# Fitting a minibinder to an expansin

The surface covered by this 65-residue minibinder is a stretch of β-strands and loops on a rosid expansin, where hydrophobic side chains lie among arginines. All structures here are computed, and every verdict on binding is a prediction drawn from a modelled interface rather than a measurement.

Target sequence: MSMPAFFRIARRGNEGIVPVFYRRVGCRRRGGVRFTMRGQGNFNMVILSNIGASGAVRAVAVRGSRGKTWLQMTRNWGANWQSSGDLRGQRLSFRVTLLDGKTMTFVNVVPSTWWFGQTFSSGGQFH

Starting binder: GKFYIVIDLANMEDDGEEDFELLEEVAEERLGSDSPEAYKQFKAIIESFLKDNYYDAVLIIEIDV

The predicted pose of the binder on its target:
């Protein structure tokens, strides 16, 4: 069932709190960036699709829920982004930066039950 | 500039501590000296949605620094 979307402007705080806006995207994720897992074993690839704006991706990093650092991924010829290390059984988060510098961090976009070949829709989109 | 955090609440697990550690790190990376307060705001927003039974929602947080 779709949830209502709303926006809240976070107050500018004293002592350097920056403005934060948030909105809820309902249970439908059709308009968001999609992540398709590929690879096998300790060899991970992701294909990013349904990217708005220019769609030109400069950088991708991945982080498993048990990991302590972002793993910078390397682009290959098939527009796949790849890394090594065993990510199975972990929730996966991705940080995506476009050529114009816009950056989104997609937290838990891939559930811990994921397997190679599956596609996950995020609900978040570049403007 | 701006950066965005997209949080999939449906994929949070019961011990979401790892997810909050990630959010704290993202806040520190982007906000520097203000990260503890931004992290408290992120956590409060997420907890509020969970208390209101929006377990299958996606949150998009925009930060303009």
């Amino acid at each position: 069932m779709s949830m209502p979307a709303f926006f809240r402007i976070a107050r500018r705080g004293n002592e350097g709190i920056v403005p934060v806006f948030y909105r809820r995207v309902g249970c439908r994720r059709r308009g968001g960036v999609r992540f398709t897992m590929r690879g096998q074993g300790n060899f991970n690839m992701v294909i990013l699709s349904n990217i708005g704006a220019s769609g030109a991706v400069r950088a991708v990093a991945v982080r498993g829920s048990r990991g302590k650092t972002w793993l910078q991924m390397t682009r290959n010829w098939g527009a796949n982004w790849q890394s090594s290390g065993d990510l199975r059984g972990q929730r996966l988060s991705f940080r995506v930066t476009l050529l114009d510098g816009k950056t989104m961090t997609f937290v838990n976009v891939v559930p811990s039950t994921w397997w190679f070949g599956q596609t996950f829709s995020s609900g978040g989109q570049f403007h | 500039g701006k950066f965005y955090i997209v949080i999939d609440l449906a994929n949070m697990e019961d011990d979401g501590e790892e997810d909050f550690e990630l959010l704290e790190e993202v806040a520190e990376e982007r906000l520097g000296s203000d990260s503890p307060e931004a992290y408290k705001q992120f956590k409060a927003i997420i907890e509020s949605f969970l208390k209101d039974n929006y377990y299958d929602a996606v949150l998009i947080i925009e930060i303009d620094v």

The binder has two strands and two helices. Each candidate is compared with the template, the best design so far. Mutations always belong to the binder.

## The helices and their neighbours

What follows from I5Q with F49Y? In the binder's first strand, I5 grazes target T105 and V107, while F49 in the second helix rests against target Y22 and R24. The pair is predicted to be severely damaging, leaving no reliable binding pose. Both mutations add polarity, which may disturb packing, but their effects cannot be separated.

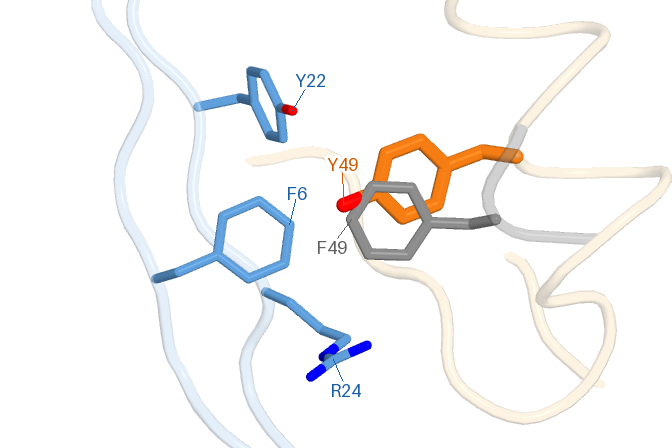
F49Y, overlaid on the earlier pose near target F6, Y22 and R24, with the old side chain gray, the new one orange and target residues blue. The close-ups each come from a single predicted structure, whose polar contacts are dashed; only those that persist from model to model count as bonds in the text.

How do V26I and A57D fare together? V26 in the first helix brushes target T105, and loop residue A57 lies against target R24. This candidate is predicted to be advantageous and becomes the template. I26 lightly touches target W70, T105 and V107, while D57 adds a salt bridge to R24. Longer hydrophobic reach and complementary charge could each contribute.

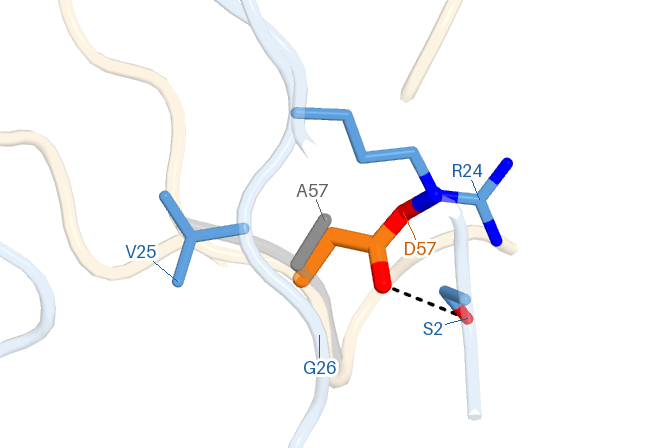
A57D beside target R24, V25 and G26.

What does E29V do to the first helix, where E29 forms a salt bridge with target R95? It is predicted to be highly damaging, and the binder cannot be placed with confidence. Valine has no charge to offer the arginine, a likely cause.

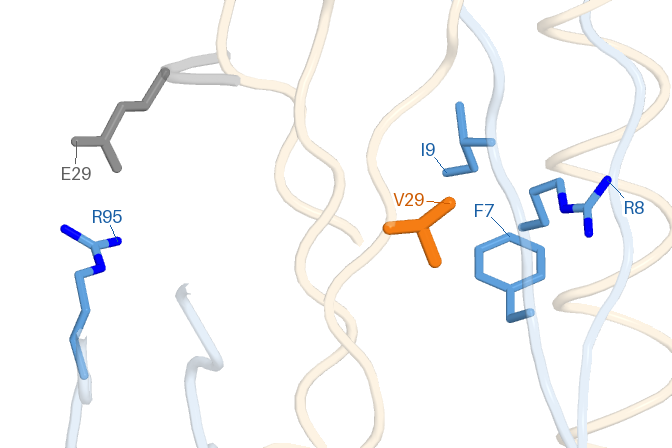
E29V, overlaid on the earlier pose near target F7, R8, I9 and R95.

Earlier in that helix, E18 pairs with target R91, so what about E18L? The mutation is predicted to be damaging. Leucine finds no lasting partner. Binder Q41 gains contact with target I9, but binder E13 loses its own bridge to R91 and binder L23 leaves target V107. The acids around R91 may work as a group.

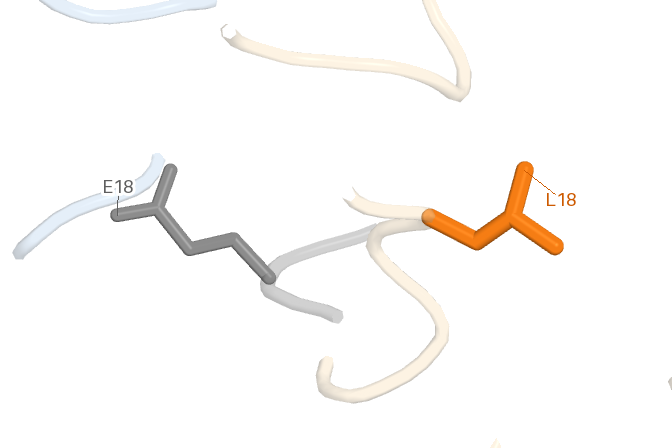
E18L, with the old binder overlaid on the new pose and no target residue close enough to draw.

In the second helix, F42 sits against target I9; how does F42L compare? The prediction is that it is strongly damaging, with no dependable pose. Leucine is still hydrophobic, but may not fill the space of a flat aromatic ring.

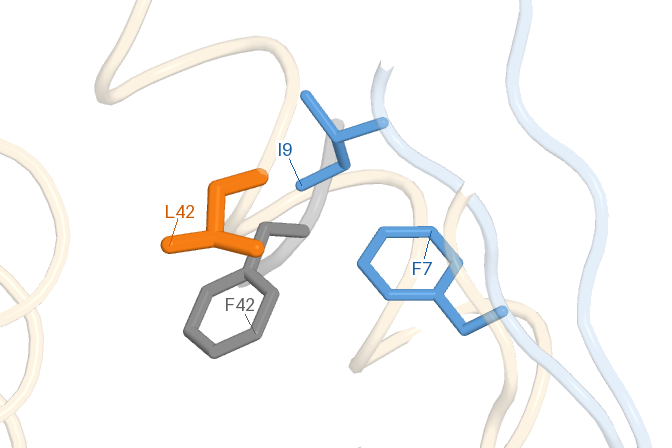
F42L, overlaid on the earlier pose near target F7 and I9.

What happens with L23R, at a first-helix leucine that touches target V107? It is predicted to be severely damaging, and no convincing complex emerges. A positive charge probably suits neither this hydrophobic spot nor nearby target R91.

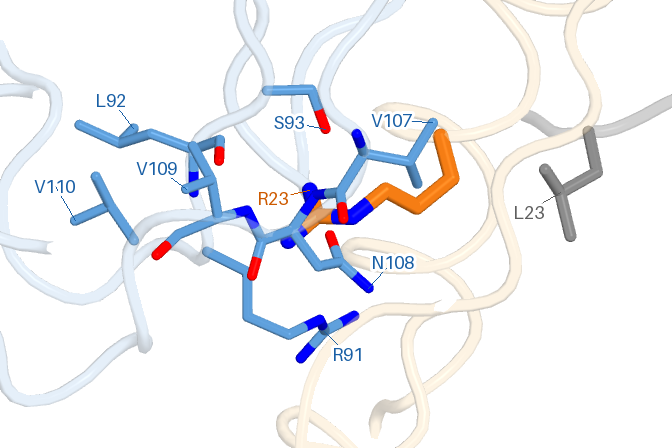
L23R, overlaid on the earlier pose near target R91, S93, V107 and N108.

How does E29P fare at the glutamate paired with target R95? This too is predicted to be highly damaging, with the pose left uncertain. Like valine, proline removes the salt bridge, and it may also distort the helix.

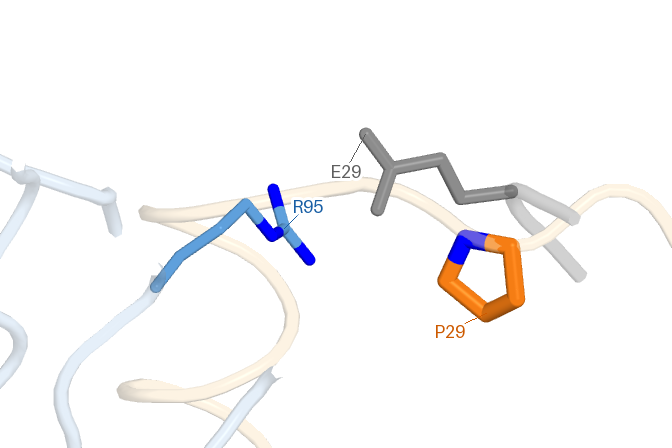
E29P, overlaid on the earlier pose near target R95.

## The strands and adjoining loops

Loop residue Y54 leans on target R24, so what comes of Y54K? It is predicted to be advantageous, and the template now carries it. The lysine makes no persistent target contact in this model, so the contacts do not explain the gain.

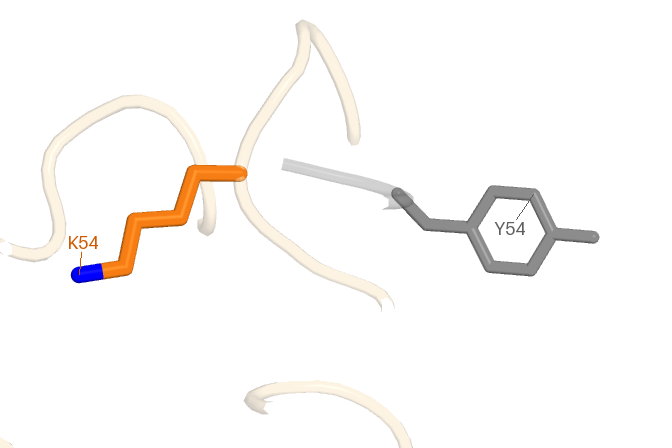
Y54K, with the old binder overlaid on the new pose and no target residue near enough to show.

What about Y4L in the first strand? Y4 lies against target M104, and its backbone hydrogen-bonds to target T103 and T105. The change is predicted to be very damaging, yielding no trustworthy pose. Leucine could make the same backbone bonds, which suggests that the tyrosine side chain itself matters.

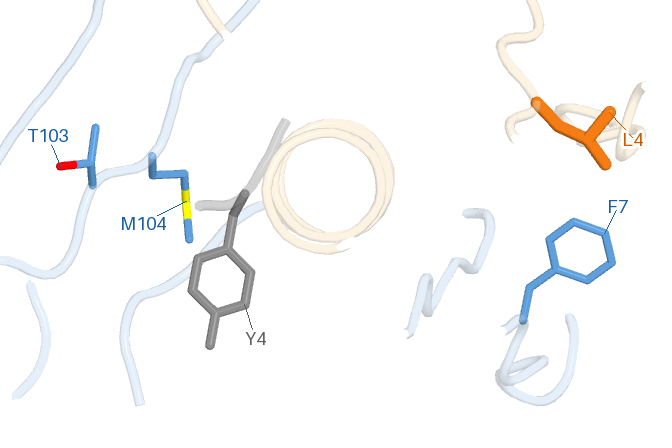
Y4L, overlaid on the earlier pose near target F7, T103 and M104.

How does the second strand respond to V58N with E62L? V58 and E62 make backbone hydrogen bonds to target V25 and F21 respectively, and the valine also nestles against V25. Together the mutations are predicted to be damaging. The backbone bonds survive, but N58 loses the side-chain packing, despite new binder contacts with target V18, Y22 and T103. That loss may matter, although E62L could also be responsible.

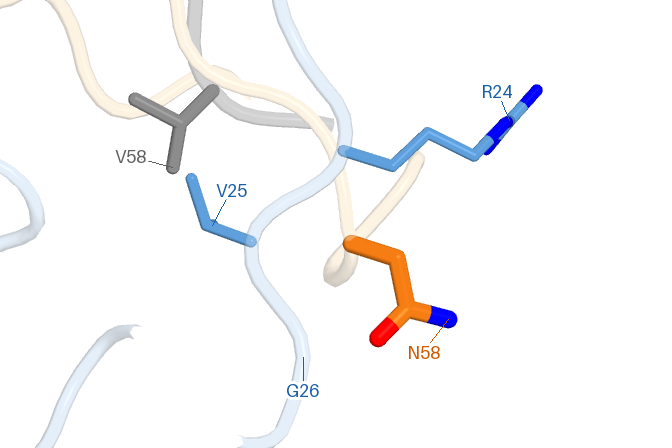
V58N near target R24, V25 and G26, with the old binder overlaid on the new pose.

What does Y4F do, removing only the hydroxyl from the tyrosine beside target T103, M104 and T105? It is predicted to be severely damaging. F4 keeps the M104 contact and the backbone bond to T105, but loses the bond to T103 as the pose shifts. Binder V6, E13 and E18 also lose contacts with target M104, S112 and R91 respectively. The hydroxyl seems important, though no contact of its own shows why.

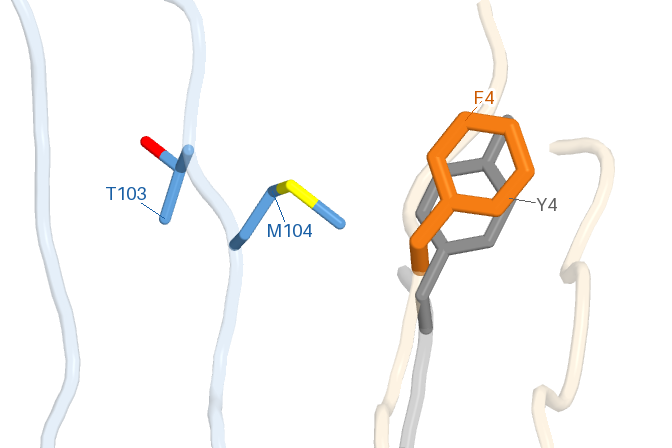
Y4F beside target T103 and M104.

What is the effect of N11A with D64L? Loop residue N11 hydrogen-bonds to the backbone of target N108 and touches N108 and P111, while the backbone of D64 bonds to target P19. The combination is predicted to be strongly damaging, and the model settles on no clear pose. Alanine cannot supply asparagine's hydrogen bond, but D64L may share the blame.

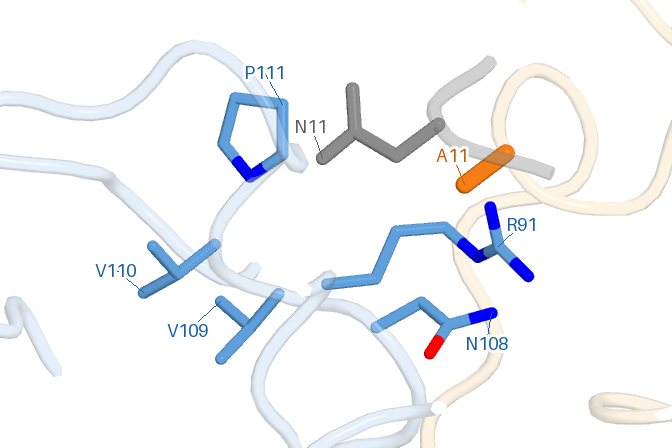
N11A near target R91, N108 and P111.

And E62P, where the second strand's backbone bonds to target F21? It is predicted to be highly damaging, with no credible placement of the binder. Proline lacks an amide hydrogen and probably disrupts the strand pairing.

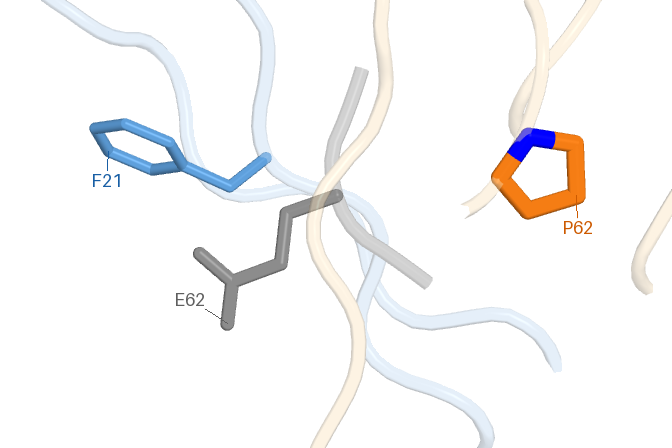
E62P, overlaid on the earlier pose beside target F21.

## Along the helical faces

How does F42Y fare at the ring that meets target I9? It is predicted to be tolerated, scarcely differing from the template, which is retained. Y42 has no stable target contact. Since leucine was far less favorable here, the ring may matter more for shaping the binder than for touching I9.

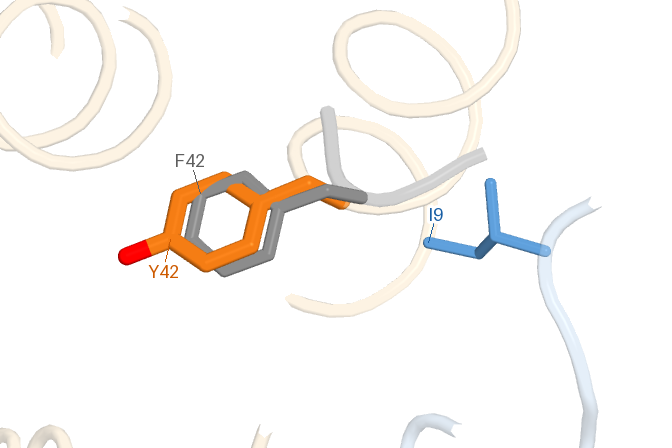
F42Y beside target I9.

What if E21L accompanies L23R? In the first helix, E21 forms a salt bridge with target K68, and L23 contacts target V107. The candidate is predicted to be severely damaging and has no reliable pose. L23R did as much alone, so this reveals little about E21L.

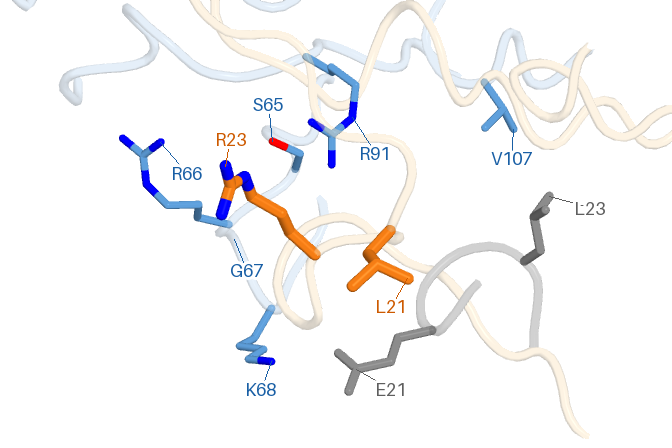
E21L and L23R, overlaid on the earlier pose near target K68, R91 and V107.

What about E37D, at a second-helix position with no regular target partner? This mutation is predicted to be tolerated, with essentially no change, and is not kept. Aspartate also stays clear of the target and preserves the charge, which probably explains the result.

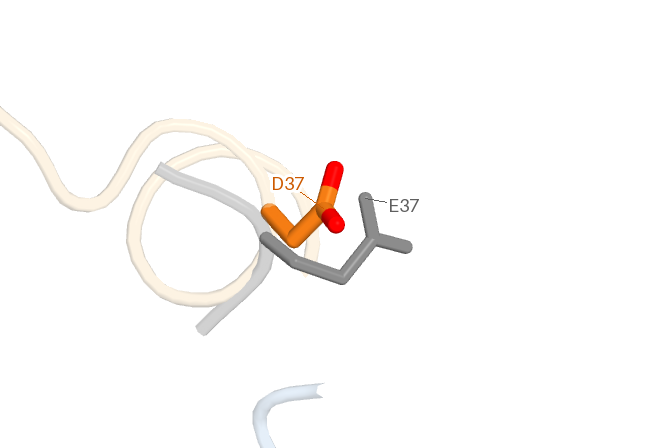
E37D, with no target residue close enough to draw.

## Where the strands meet the target

F3 in the first strand only skims target T103; what does F3E bring? It is predicted to be strongly advantageous and joins the template. E3 settles against T103, and binder E62 gains packing and a salt bridge with target R8. Meanwhile, binder K54 approaches the like-charged target R24, and binder N11, E18 and E21 lose contacts with target N108, S65 and K68 respectively. An acid may suit this arginine-rich target, but the changes are too widespread to credit one contact.

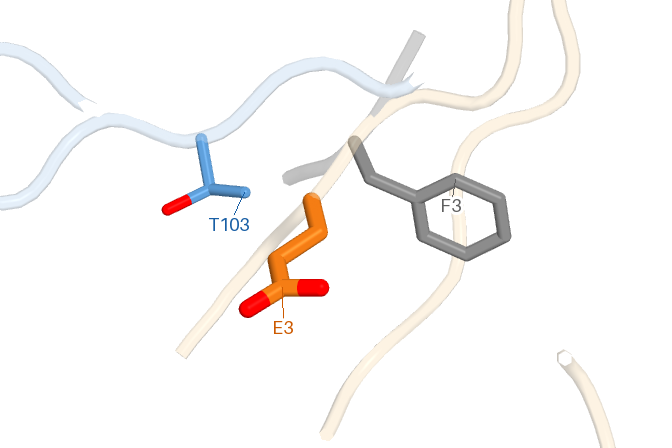
F3E beside target T103.

What follows from V58T? In this template, V58 rests on target R29 and its backbone bonds to target A5. The mutation is predicted to be damaging. T58 bonds to target V25 instead and touches target G123, while binder V6, N11 and L23 gain packing. As with the asparagine candidate, a polar side chain may fit here less well than valine.

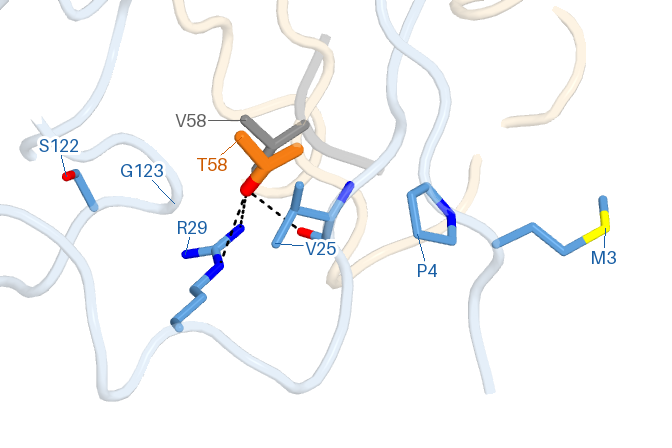
V58T near target P4, V25, R29 and G123.

How do D8W and I45A fare together? First-strand D8 has a salt bridge to target R29 and a backbone bond to target V107, while I45 in the second helix touches target F7. They are predicted to be very damaging, and no well-defined pose remains. Tryptophan replaces charge with bulk and alanine removes packing, so either could be the cause.

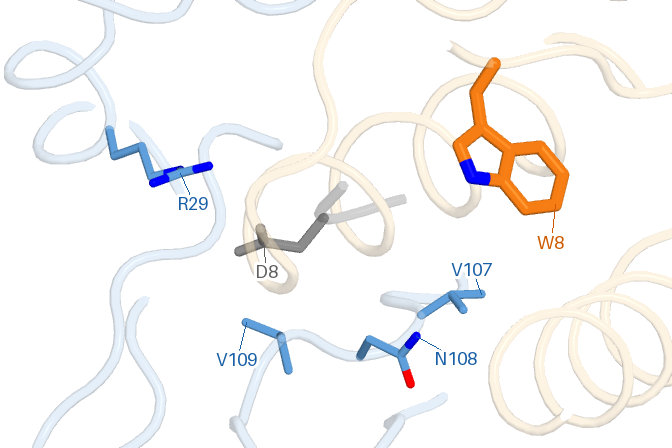
D8W, overlaid on the earlier pose near target R29, V107 and N108.

## The complex as a whole

The best design carries F3E, V26I, Y54K and A57D. It is predicted to bind far better than the start, with a confidently modelled interface.

Final binder: GKEYIVIDLANMEDDGEEDFELLEEIAEERLGSDSPEAYKQFKAIIESFLKDNKYDDVLIIEIDV

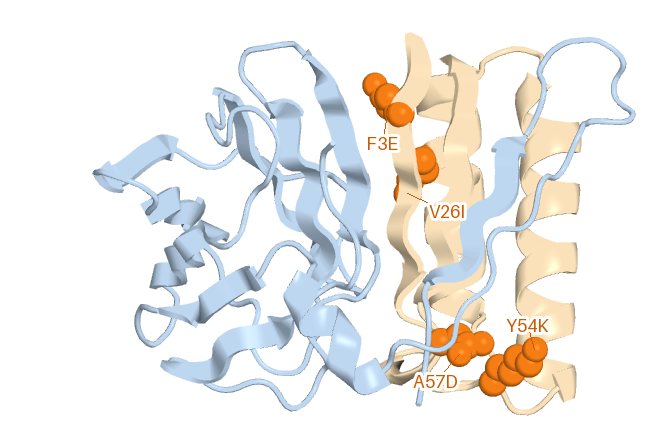
The final complex, with the target pale blue, the binder pale orange and side chains that differ from the start as orange spheres.

The predictions favor a binder that pairs its strands with the target's. In the final model, binder Y4, V6 and D8 bond along target T103 to V107, while binder V58, I60 and E62 follow target A5 to I9. Earlier models pair that second strand with target F21 to V25, so its placement is less certain.

They also favor acids facing the target's arginines: binder E29 for R95, and binder E13, E18 and D19 for R91. Binder D8, D57 and E62 meet target R29, R24 and R8, though their individual worth is not isolated. Elsewhere on the binder, the preferred residues are tyrosine at 4, leucine at 23, an aromatic ring at 42 and valine at 58, with glutamate at 3 and lysine at 54 over the original aromatics.

The predictions argue against removing the binder's charge at 18 or 29, placing arginine at 23 or a polar side chain at 58, and introducing proline at 29 or 62.